# Antibody substitutions against a transposase IS200-like protein

The target was a bacterial transposase IS200-like domain-containing protein.

Target sequence: MELDRNQHSVYLLNYHLVMVVKYRRKVINDEISEYLKHRFVVVGQSYGINLQEWNHDIDHVHVLFRATPHTEMAKFLNAYKSSSSRMVKKLFPEIKRQLWKSAFWTQSYCLISTGGAPLEVVKKYIESQGRK

Starting antibody Fv, numbered sequentially along each chain: VH: EVQLVESGPGLVQPSQSLSITCTVSGFSLTSYSIHWVRQSPGKGLEWLGVIGKSGYTEYNAAFISRLSITKDNSKSQVFFKMNSLQPNDTAVYYCDRRRMYNGEDSYWGQGTLVTVSA VL: DVLMTQSPLSLPVSLGDQASISCRSSQTLLFSNNTYLLEWYLQKPGQSPKLLIYKASNRAYGVPDRFSGSGSGTDFTLKISRVEAEDLGVYYCFQTFLVPYTFGGGTKLEIK

Predicted structure:
């Protein structure tokens, strides 16, 4: 198990994140998922986010990522959800007909620290969920 | 066999519009993104924009006010239009088949020279 | 915008030499845990660019194994173990991490 480092610390901060489309509207195709994944990495760079795994279904995404002790998690998630919702609707306007009142993400999300567990077990679970 | 062929006007007068057609064969525009790049002595290689499998577009901010990329999947053609050309827009213009966010399967056309008269 | 800086600008070699070309980005190109969005292209005289390396270290289909890419973070290297005449031309690095995507200024590989 490999640990992360900065000048002052050694840490292992793994998270499992699930974000769901409002009312589970079935709008996430492969191209939209690829865009959402890329957006996650770009937005996450300034928050110390390191993407490990990304899986999607037609109405949600499952993400495995690492963070740092300084990561402002709530600010990161707000920034990502806001940016990704705005950009996906702009770039893929056809999905607006399928969305409830143009809402993309639900207001909530599921964020779980997976600390200490073998990463390969968590990776395999996430990969299996995206194939549906 | 994969092939991309750019077809453009060659010579353009200042302030006029440029239209280039990229005609593709050996693959489907519903399976790949098409990126546009130009090459000039002054600026080297510059990425201009992309049209994705579903038709979505992204543009280099420096060009977004005057650039439009569209396509017709059934004709296997991508259309590049840029307005208000000036002499420093003189360049070879390329279309490039590739994956959206990496170069795997990248394949460039031969390019078409566009000269904007001084 | 991400600035891509290549060195050297010109690299004179003899056939059979090893060659090494550097590319540095103004910010990290890390996309996921060990994947970097950095590509290498070769443009031979009178031709369009051709992909050599993608994701910093993966050889494109049909590229000889004398080409190898390495690096991480912001520092990337293309190596040619034994230069052949068909390898002469201009090499470009290219990042696809942040729009606008940007190229390096090029490195000309030429005969001494």
């Amino acid at each position: 198990m490999e640990l992360d480092r900065n000048q002052h610390s050694v840490y292992l901060l793994n998270y499992h994140l699930v974000m769901v489309v409002k009312y589970r509207r079935k709008v996430i195709n492969d191209e939209i998922s690829e865009y959402l994944k890329h957006r996650f990495v770009v937005v996450g760079q300034s928050y110390g986010i390191n993407l490990q795994e990304w899986n999607h279904d037609i109405d949600h995404v499952h993400v495995l990522f690492r963070a740092t002790p300084h990561t402002e998690m709530a600010k990161f998630l707000n920034a990502y959800k806001s940016s990704s919702s705005r950009m996906v609707k702009k770039l893929f306007p056809e999905i607006k007909r399928q969305l409830w009142k143009s809402a993309f993400w639900t207001q909530s999300y599921c964020l779980i620290s997976t600390g200490g567990a073998p990463l390969e077990v968590v990776k395999k679970y996430i990969e299996s969920q995206g194939r549906k | 066999e994969v092939q991309l062929v750019e077809s453009g006007p060659g010579l353009v007068q200042p302030s006029q519009s440029l239209s280039i057609t990229c005609t593709v064969s050996g693959f489907s525009l519903t399976s790949y993104s098409i990126h546009w790049v130009r090459q000039s002595p002054g600026k080297g290689l510059e990425w201009l924009g992309v049209i994705g499998k579903s038709g979505y577009t992204e543009y280099n901010a420096a060009f977004i006010s005057r650039l439009s990329i569209t396509k017709d999947n059934s004709k296997s053609q991508v259309f590049f239009k840029m307005n208000s050309l000036q002499p420093n827009d003189t360049a070879v213009y390329y279309c490039d088949r590739r994956r959206m966010y990496n170069g795997e399967d990248s394949y460039w056309g031969q390019g078409t020279l566009v000269t904007v008269s001084a | 915008d991400v600035l891509m800086t290549q060195s050297p600008l010109s690299l004179p070699v003899s056939l059979g030499d090893q060659a090494s070309i550097s590319c540095r980005s103004s910010q990290t190109l890390l996309f996921s845990n060990n994947t970097y969005l950095l590509e290498w292209y070769l443009q031979k005289p009178g031709q369009s660019p051709k992909l050599l390396i993608y994701k910093a270290s993966n050889r494109a289909y049909g590229v000889p194994d004398r080409f190898s890419g390495s690096g991480s973070g912001t520092d990337f290297t293309l190596k040619i173990s034994r230069v052949e005449a068909e390898d002469l031309g201009v090499y470009y690095c290219f990042q696809t991490f942040l729009v606008p995507y940007t190229f390096g200024g090029g490195t000309k590989l030429e005969i001494k």

All structures and binding outcomes here were predicted by computer rather than measured.

## VH K53R and VH N102D

Put simply, K53R with N102D was predicted to make the antibody stick far less tightly. In CDR-H2, VH Lys53 had packed against target Glu31 and hydrogen-bonded to it through the backbone, while VH Asn102 in CDR-H3 had no stable contact. The mutant could not be placed reliably, leaving the cause unclear.

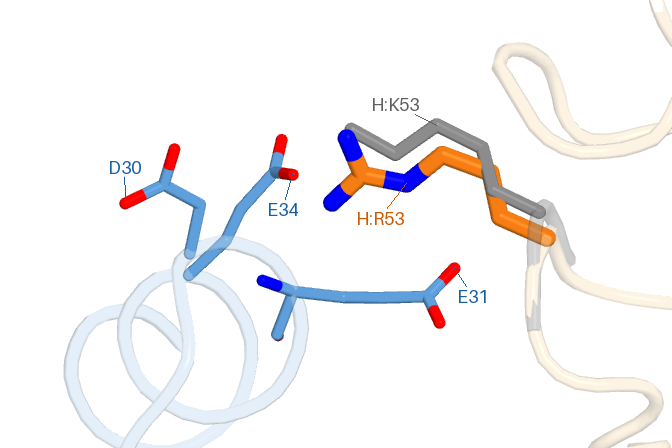
VH K53R overlaid on the earlier pose near target Asp30, Glu31 and Glu34, with the old side chain gray, the new one orange and target residues blue. Here and below, any dashes link polar atoms that lie close in one sampled model; a bond that most other predictions lack is treated as absent in the text.

## VL T28V and VL F97Y

Were T28V and F97Y adopted, the predicted hold on the target would be much weaker. VL Thr28 (CDR-L1) had made a backbone hydrogen bond to target Gln45. VL Phe97 (CDR-L3) had made one to His38 and rested against Val41 and Gln45. An added hydroxyl might have suited that partly nonpolar patch poorly, but no dependable pose emerged.

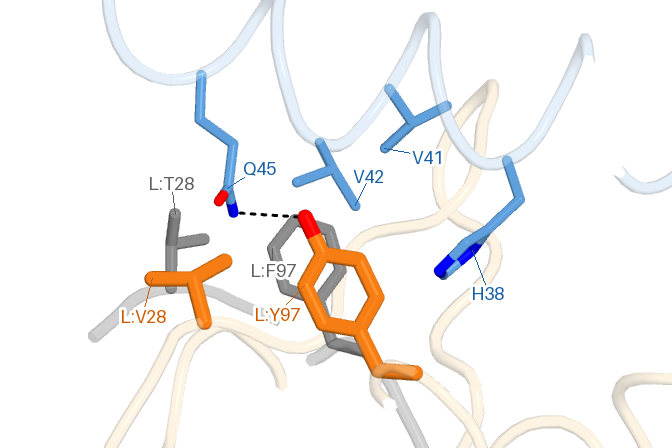
VL F97Y and T28V with target His38, Val41, Val42 and Gln45.

## VL F31I and VL L98K

F31I and L98K together sharply decreased predicted affinity. VL Phe31 had lain against the target helix at Lys37, His38 and Val41, and VL Leu98 against Val42. The mutant's placement was uncertain, though removing a ring or putting a charge beside valine could each have been costly.

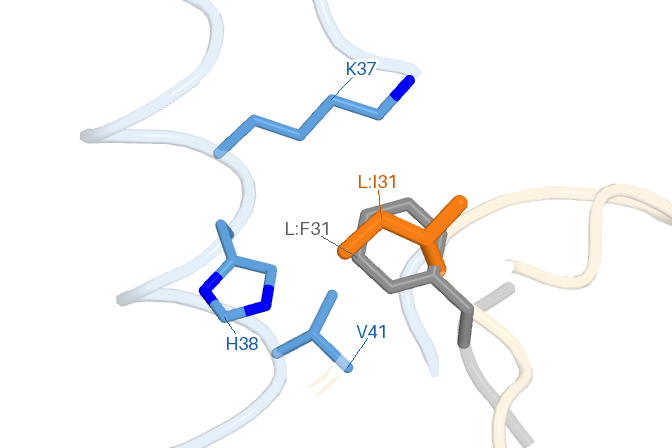
VL F31I with target Lys37, His38 and Val41.

## VH Y56N and VL F97W

The prediction for Y56N with F97W was strongly affinity-reducing, with no trustworthy pose. VH Tyr56 had covered target Leu91 and Phe92, a hydrophobic pair that small, polar asparagine would probably cover poorly. Tryptophan may also have been too bulky at VL 97.

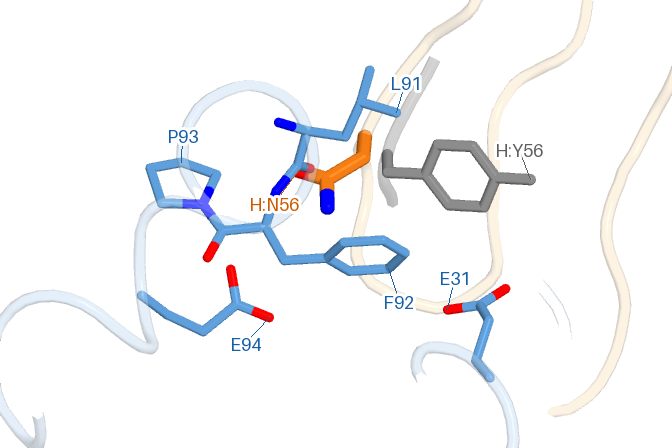
VH Y56N overlaid on the earlier pose near target Glu31, Leu91, Phe92 and Glu94.

## VH Y56F and VH Y101N

In the Y56F and Y101N mutant, predicted binding was greatly diminished. Phenylalanine kept a ring at VH 56, but asparagine removed the one at VH 101 that had packed against target Glu34, Tyr35 and His38. That loss was a plausible cause, although neither a reliable pose nor a single substitution confirmed it.

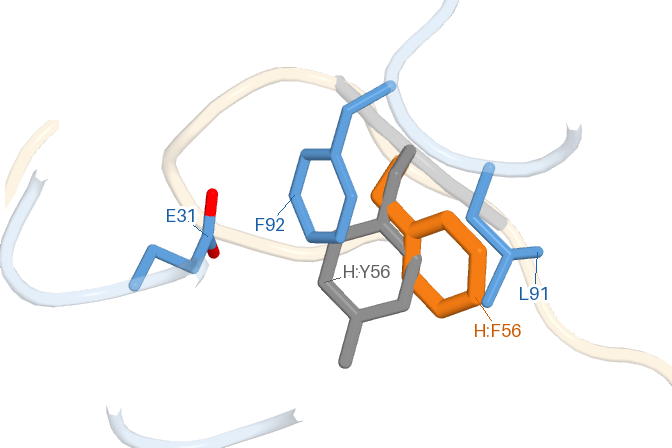
VH Y56F overlaid on the earlier pose near target Glu31, Leu91 and Phe92.

## VH G52S and VH M100F

Given G52S and M100F, predicted binding dropped steeply. VH Gly52 had only grazed target Glu31, and VH Met100 had brushed Glu34. Larger or stiffer side chains may have lacked room, but the mutant found no convincing pose. The starting antibody remained the best design so far.

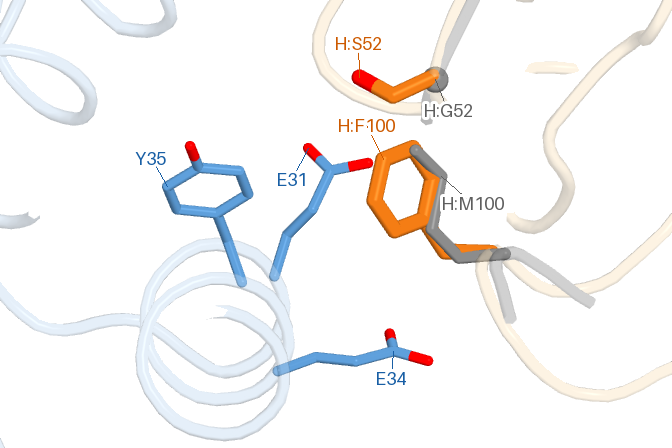
VH M100F and G52S overlaid on the earlier pose near target Glu31, Glu34 and Tyr35.

## VH K53R and VL F31Y

In short, K53R with F31Y was predicted to make the antibody stick far more tightly. VH Arg53 kept the contacts with target Glu31 and added a salt bridge to Glu34, while VL Tyr31 preserved the ring packing on Lys37, His38 and Val41. VL Ser32 also gained contact with target Leu51, and VL Phe97 with Val42.

Both substitutions were carried forward, though their contributions could not be separated. Since K53R had also appeared in the first mutant, its partner evidently mattered.

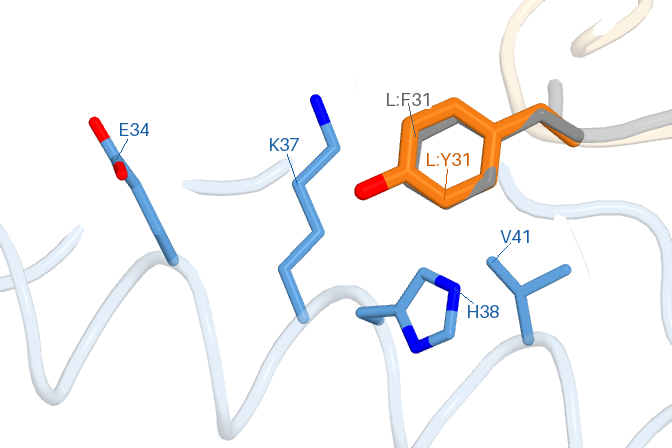
VL F31Y with target Glu34, Lys37, His38 and Val41.

## VL S32E and VL Y101A

With S32E and Y101A adopted, the target was expected to be held more tightly. VL Ser32 had packed only on target Leu51. The longer, acidic glutamate also reached Lys37 and Glu53, forming a salt bridge with Lys37 and a hydrogen bond to the Trp54 backbone. VL 101 had no lasting contact before or after, so glutamate was the likelier contributor.

Elsewhere, VH Met100 gained packing on target Glu31 and VL Asn34 a hydrogen bond to Asn50, while VL Thr28 lost its grip on Gln45. This mutant became the best design so far.

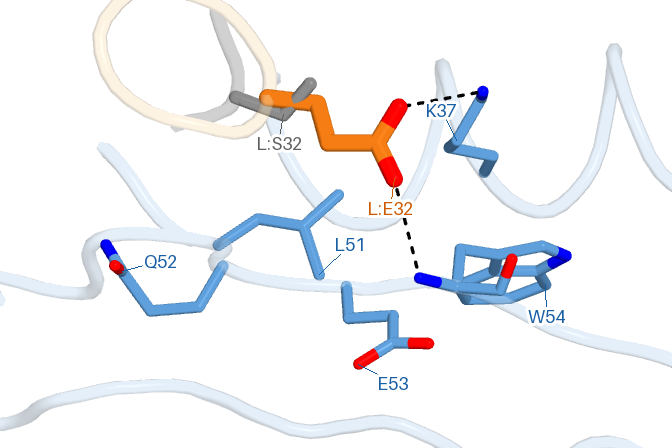
VL S32E with target Lys37, Leu51, Glu53 and Trp54.

## VH R53K and VL L30D

R53K and L30D decreased predicted affinity and were not kept. At VH 53, lysine made the same contacts with target Glu31 as arginine, whose bridge to Glu34 was already absent from the best design so far. VL Leu30 had skimmed target Val41 and Asn50, whereas aspartate skimmed only Val41, and VL Asn34 lost its bond to Asn50. These small changes did not clearly explain the decline.

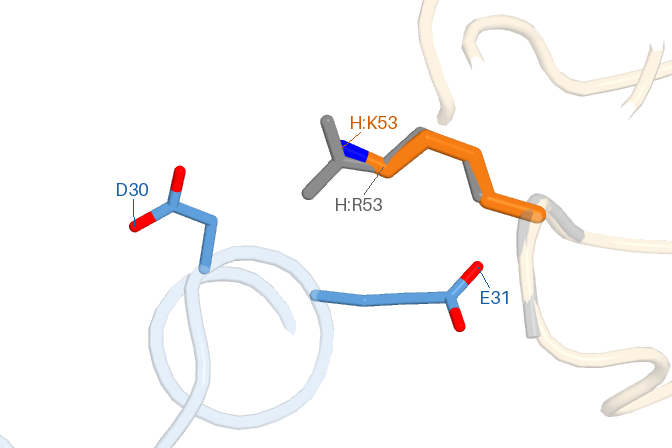
VH R53K with target Asp30 and Glu31.

## VL T28R and VL Y31E

The T28R and Y31E pair was predicted to be strongly affinity-reducing. VL 28 remained marginal to target Gln45. At VL 31, glutamate kept contact with target Lys37 but lost His38 and Val41, suggesting that a charge could not replace the ring's broad surface. VH Tyr101 also lost target Tyr35, and VL Asn34 lost Asn50.

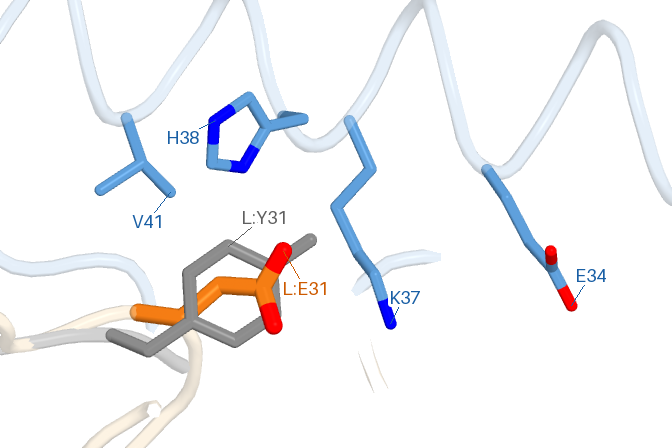
VL Y31E with target Glu34, Lys37, His38 and Val41.

## VH S54Y and VL F97L

In the S54Y and F97L mutant, predicted binding was roughly preserved. VH Tyr54 traded serine's side-chain hydrogen bond to target Glu31 for packing on Asn29 and Glu31, keeping the backbone bond, while VH Arg53 lost its packing on Glu31. VL Leu97 retained the backbone bond to target His38 but no longer covered Val41, Val42 or Gln45. Neither substitution was carried forward.

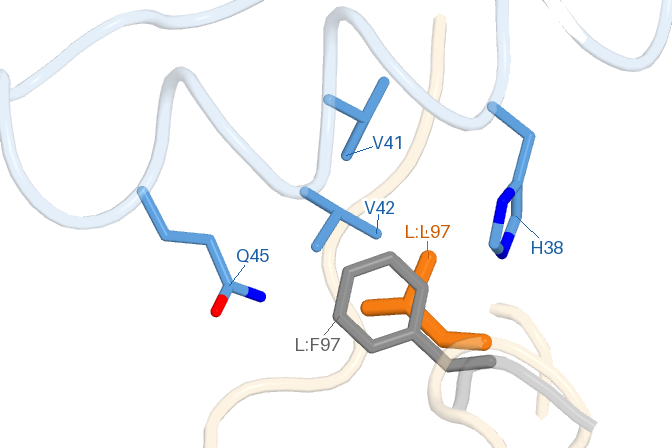
VL F97L with target His38, Val41, Val42 and Gln45.

## VL N34S and VL F97L

Given N34S and F97L, predicted binding stayed about level. The shorter VL Ser34 lost the hydrogen bond to target Asn50, and VL Leu97 again kept only its backbone bond to His38. VL Thr28 regained its bond to target Gln45. Two neutral results suggested that the ring at VL 97 was dispensable here, but the best design so far stood.

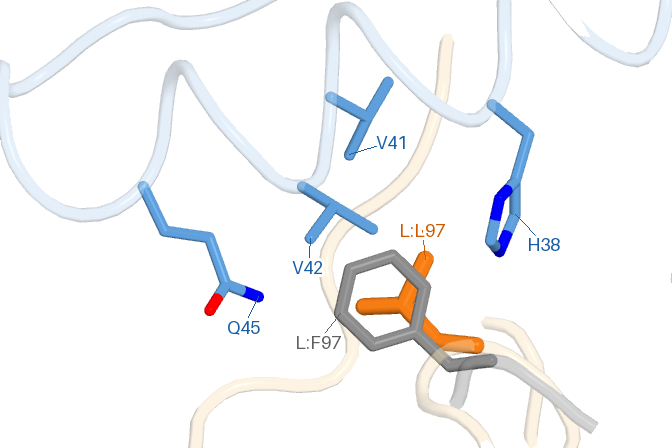
VL F97L beside target His38, Val41, Val42 and Gln45.

## VH S31D and VL E32S

Put simply, S31D with E32S was predicted to make the antibody stick less tightly. VH 31, in CDR-H1, had no stable contact either way. VL Ser32 hydrogen-bonded to target Lys37 and touched Leu51, but gave up the salt bridge, the Glu53 packing and the Trp54 bond. This supported the inference that glutamate's charge and reach mattered.

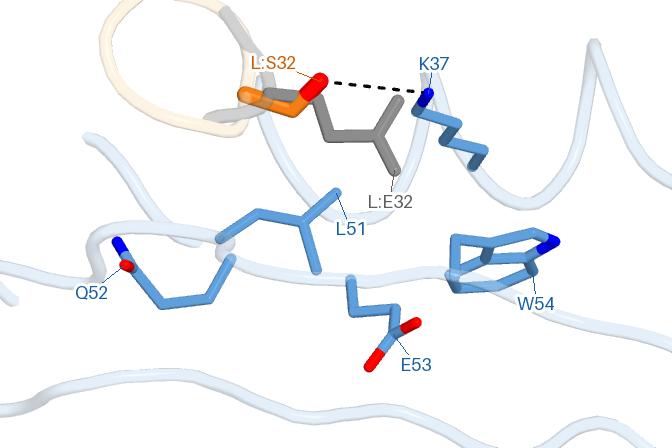
VL E32S with target Lys37, Leu51, Glu53 and Trp54.

## VL E32L and VL L98W

Were E32L and L98W adopted, the predicted hold would be weaker. VL Leu32 packed along the target strand at Leu51, Gln52 and Glu53 but could not bond to Lys37 or Trp54. VL Trp98 contacted target Gln45 instead of Val42, and VL Phe97 exchanged packing on Gln45 for His38. Either substitution could have contributed.

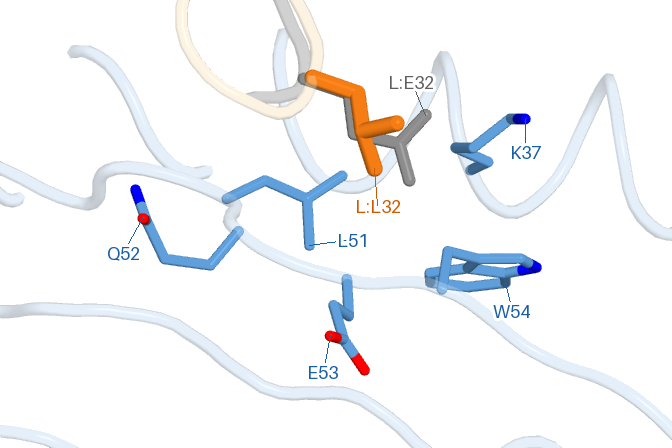
VL E32L with target Lys37, Leu51, Gln52, Glu53 and Trp54.

## The final design and the target's preferences

The best design overall carried VH K53R with VL F31Y, S32E and Y101A. It was predicted to bind far better than the start, with a confidently modelled interface.

Final sequence: VH: EVQLVESGPGLVQPSQSLSITCTVSGFSLTSYSIHWVRQSPGKGLEWLGVIGRSGYTEYNAAFISRLSITKDNSKSQVFFKMNSLQPNDTAVYYCDRRRMYNGEDSYWGQGTLVTVSA VL: DVLMTQSPLSLPVSLGDQASISCRSSQTLLYENNTYLLEWYLQKPGQSPKLLIYKASNRAYGVPDRFSGSGSGTDFTLKISRVEAEDLGVYYCFQTFLVPATFGGGTKLEIK

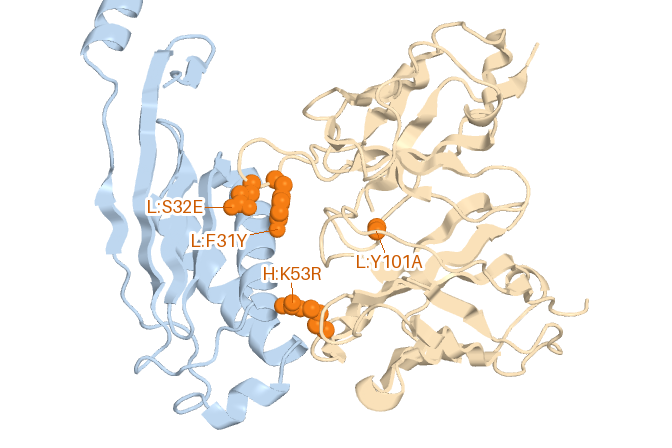
The final complex, with the target pale blue, the antibody pale orange and the changed side chains as orange spheres.

The predictions favored aromatic rings against the target's helical face: tyrosine at VL 31 on Lys37, His38 and Val41, and at VH 101 on Glu34, Tyr35 and His38. VH Tyr56 covered target Leu91 and Phe92, VL Leu98 covered Val42, and VL 97 accepted phenylalanine or leucine.

Around this packing, the predictions favored polar partners: glutamate at VL 32 for target Lys37 and the Trp54 backbone, and arginine at VH 53 beside Glu31. VL Asn33 maintained a backbone-to-backbone bond with target Leu51.

They argued against removing the rings at VL 31, VH 56 or VH 101, losing the acid at VL 32, enlarging VL 97, or placing charge or bulk at VL 98. Because every mutant combined two substitutions, these preferences remained inferences.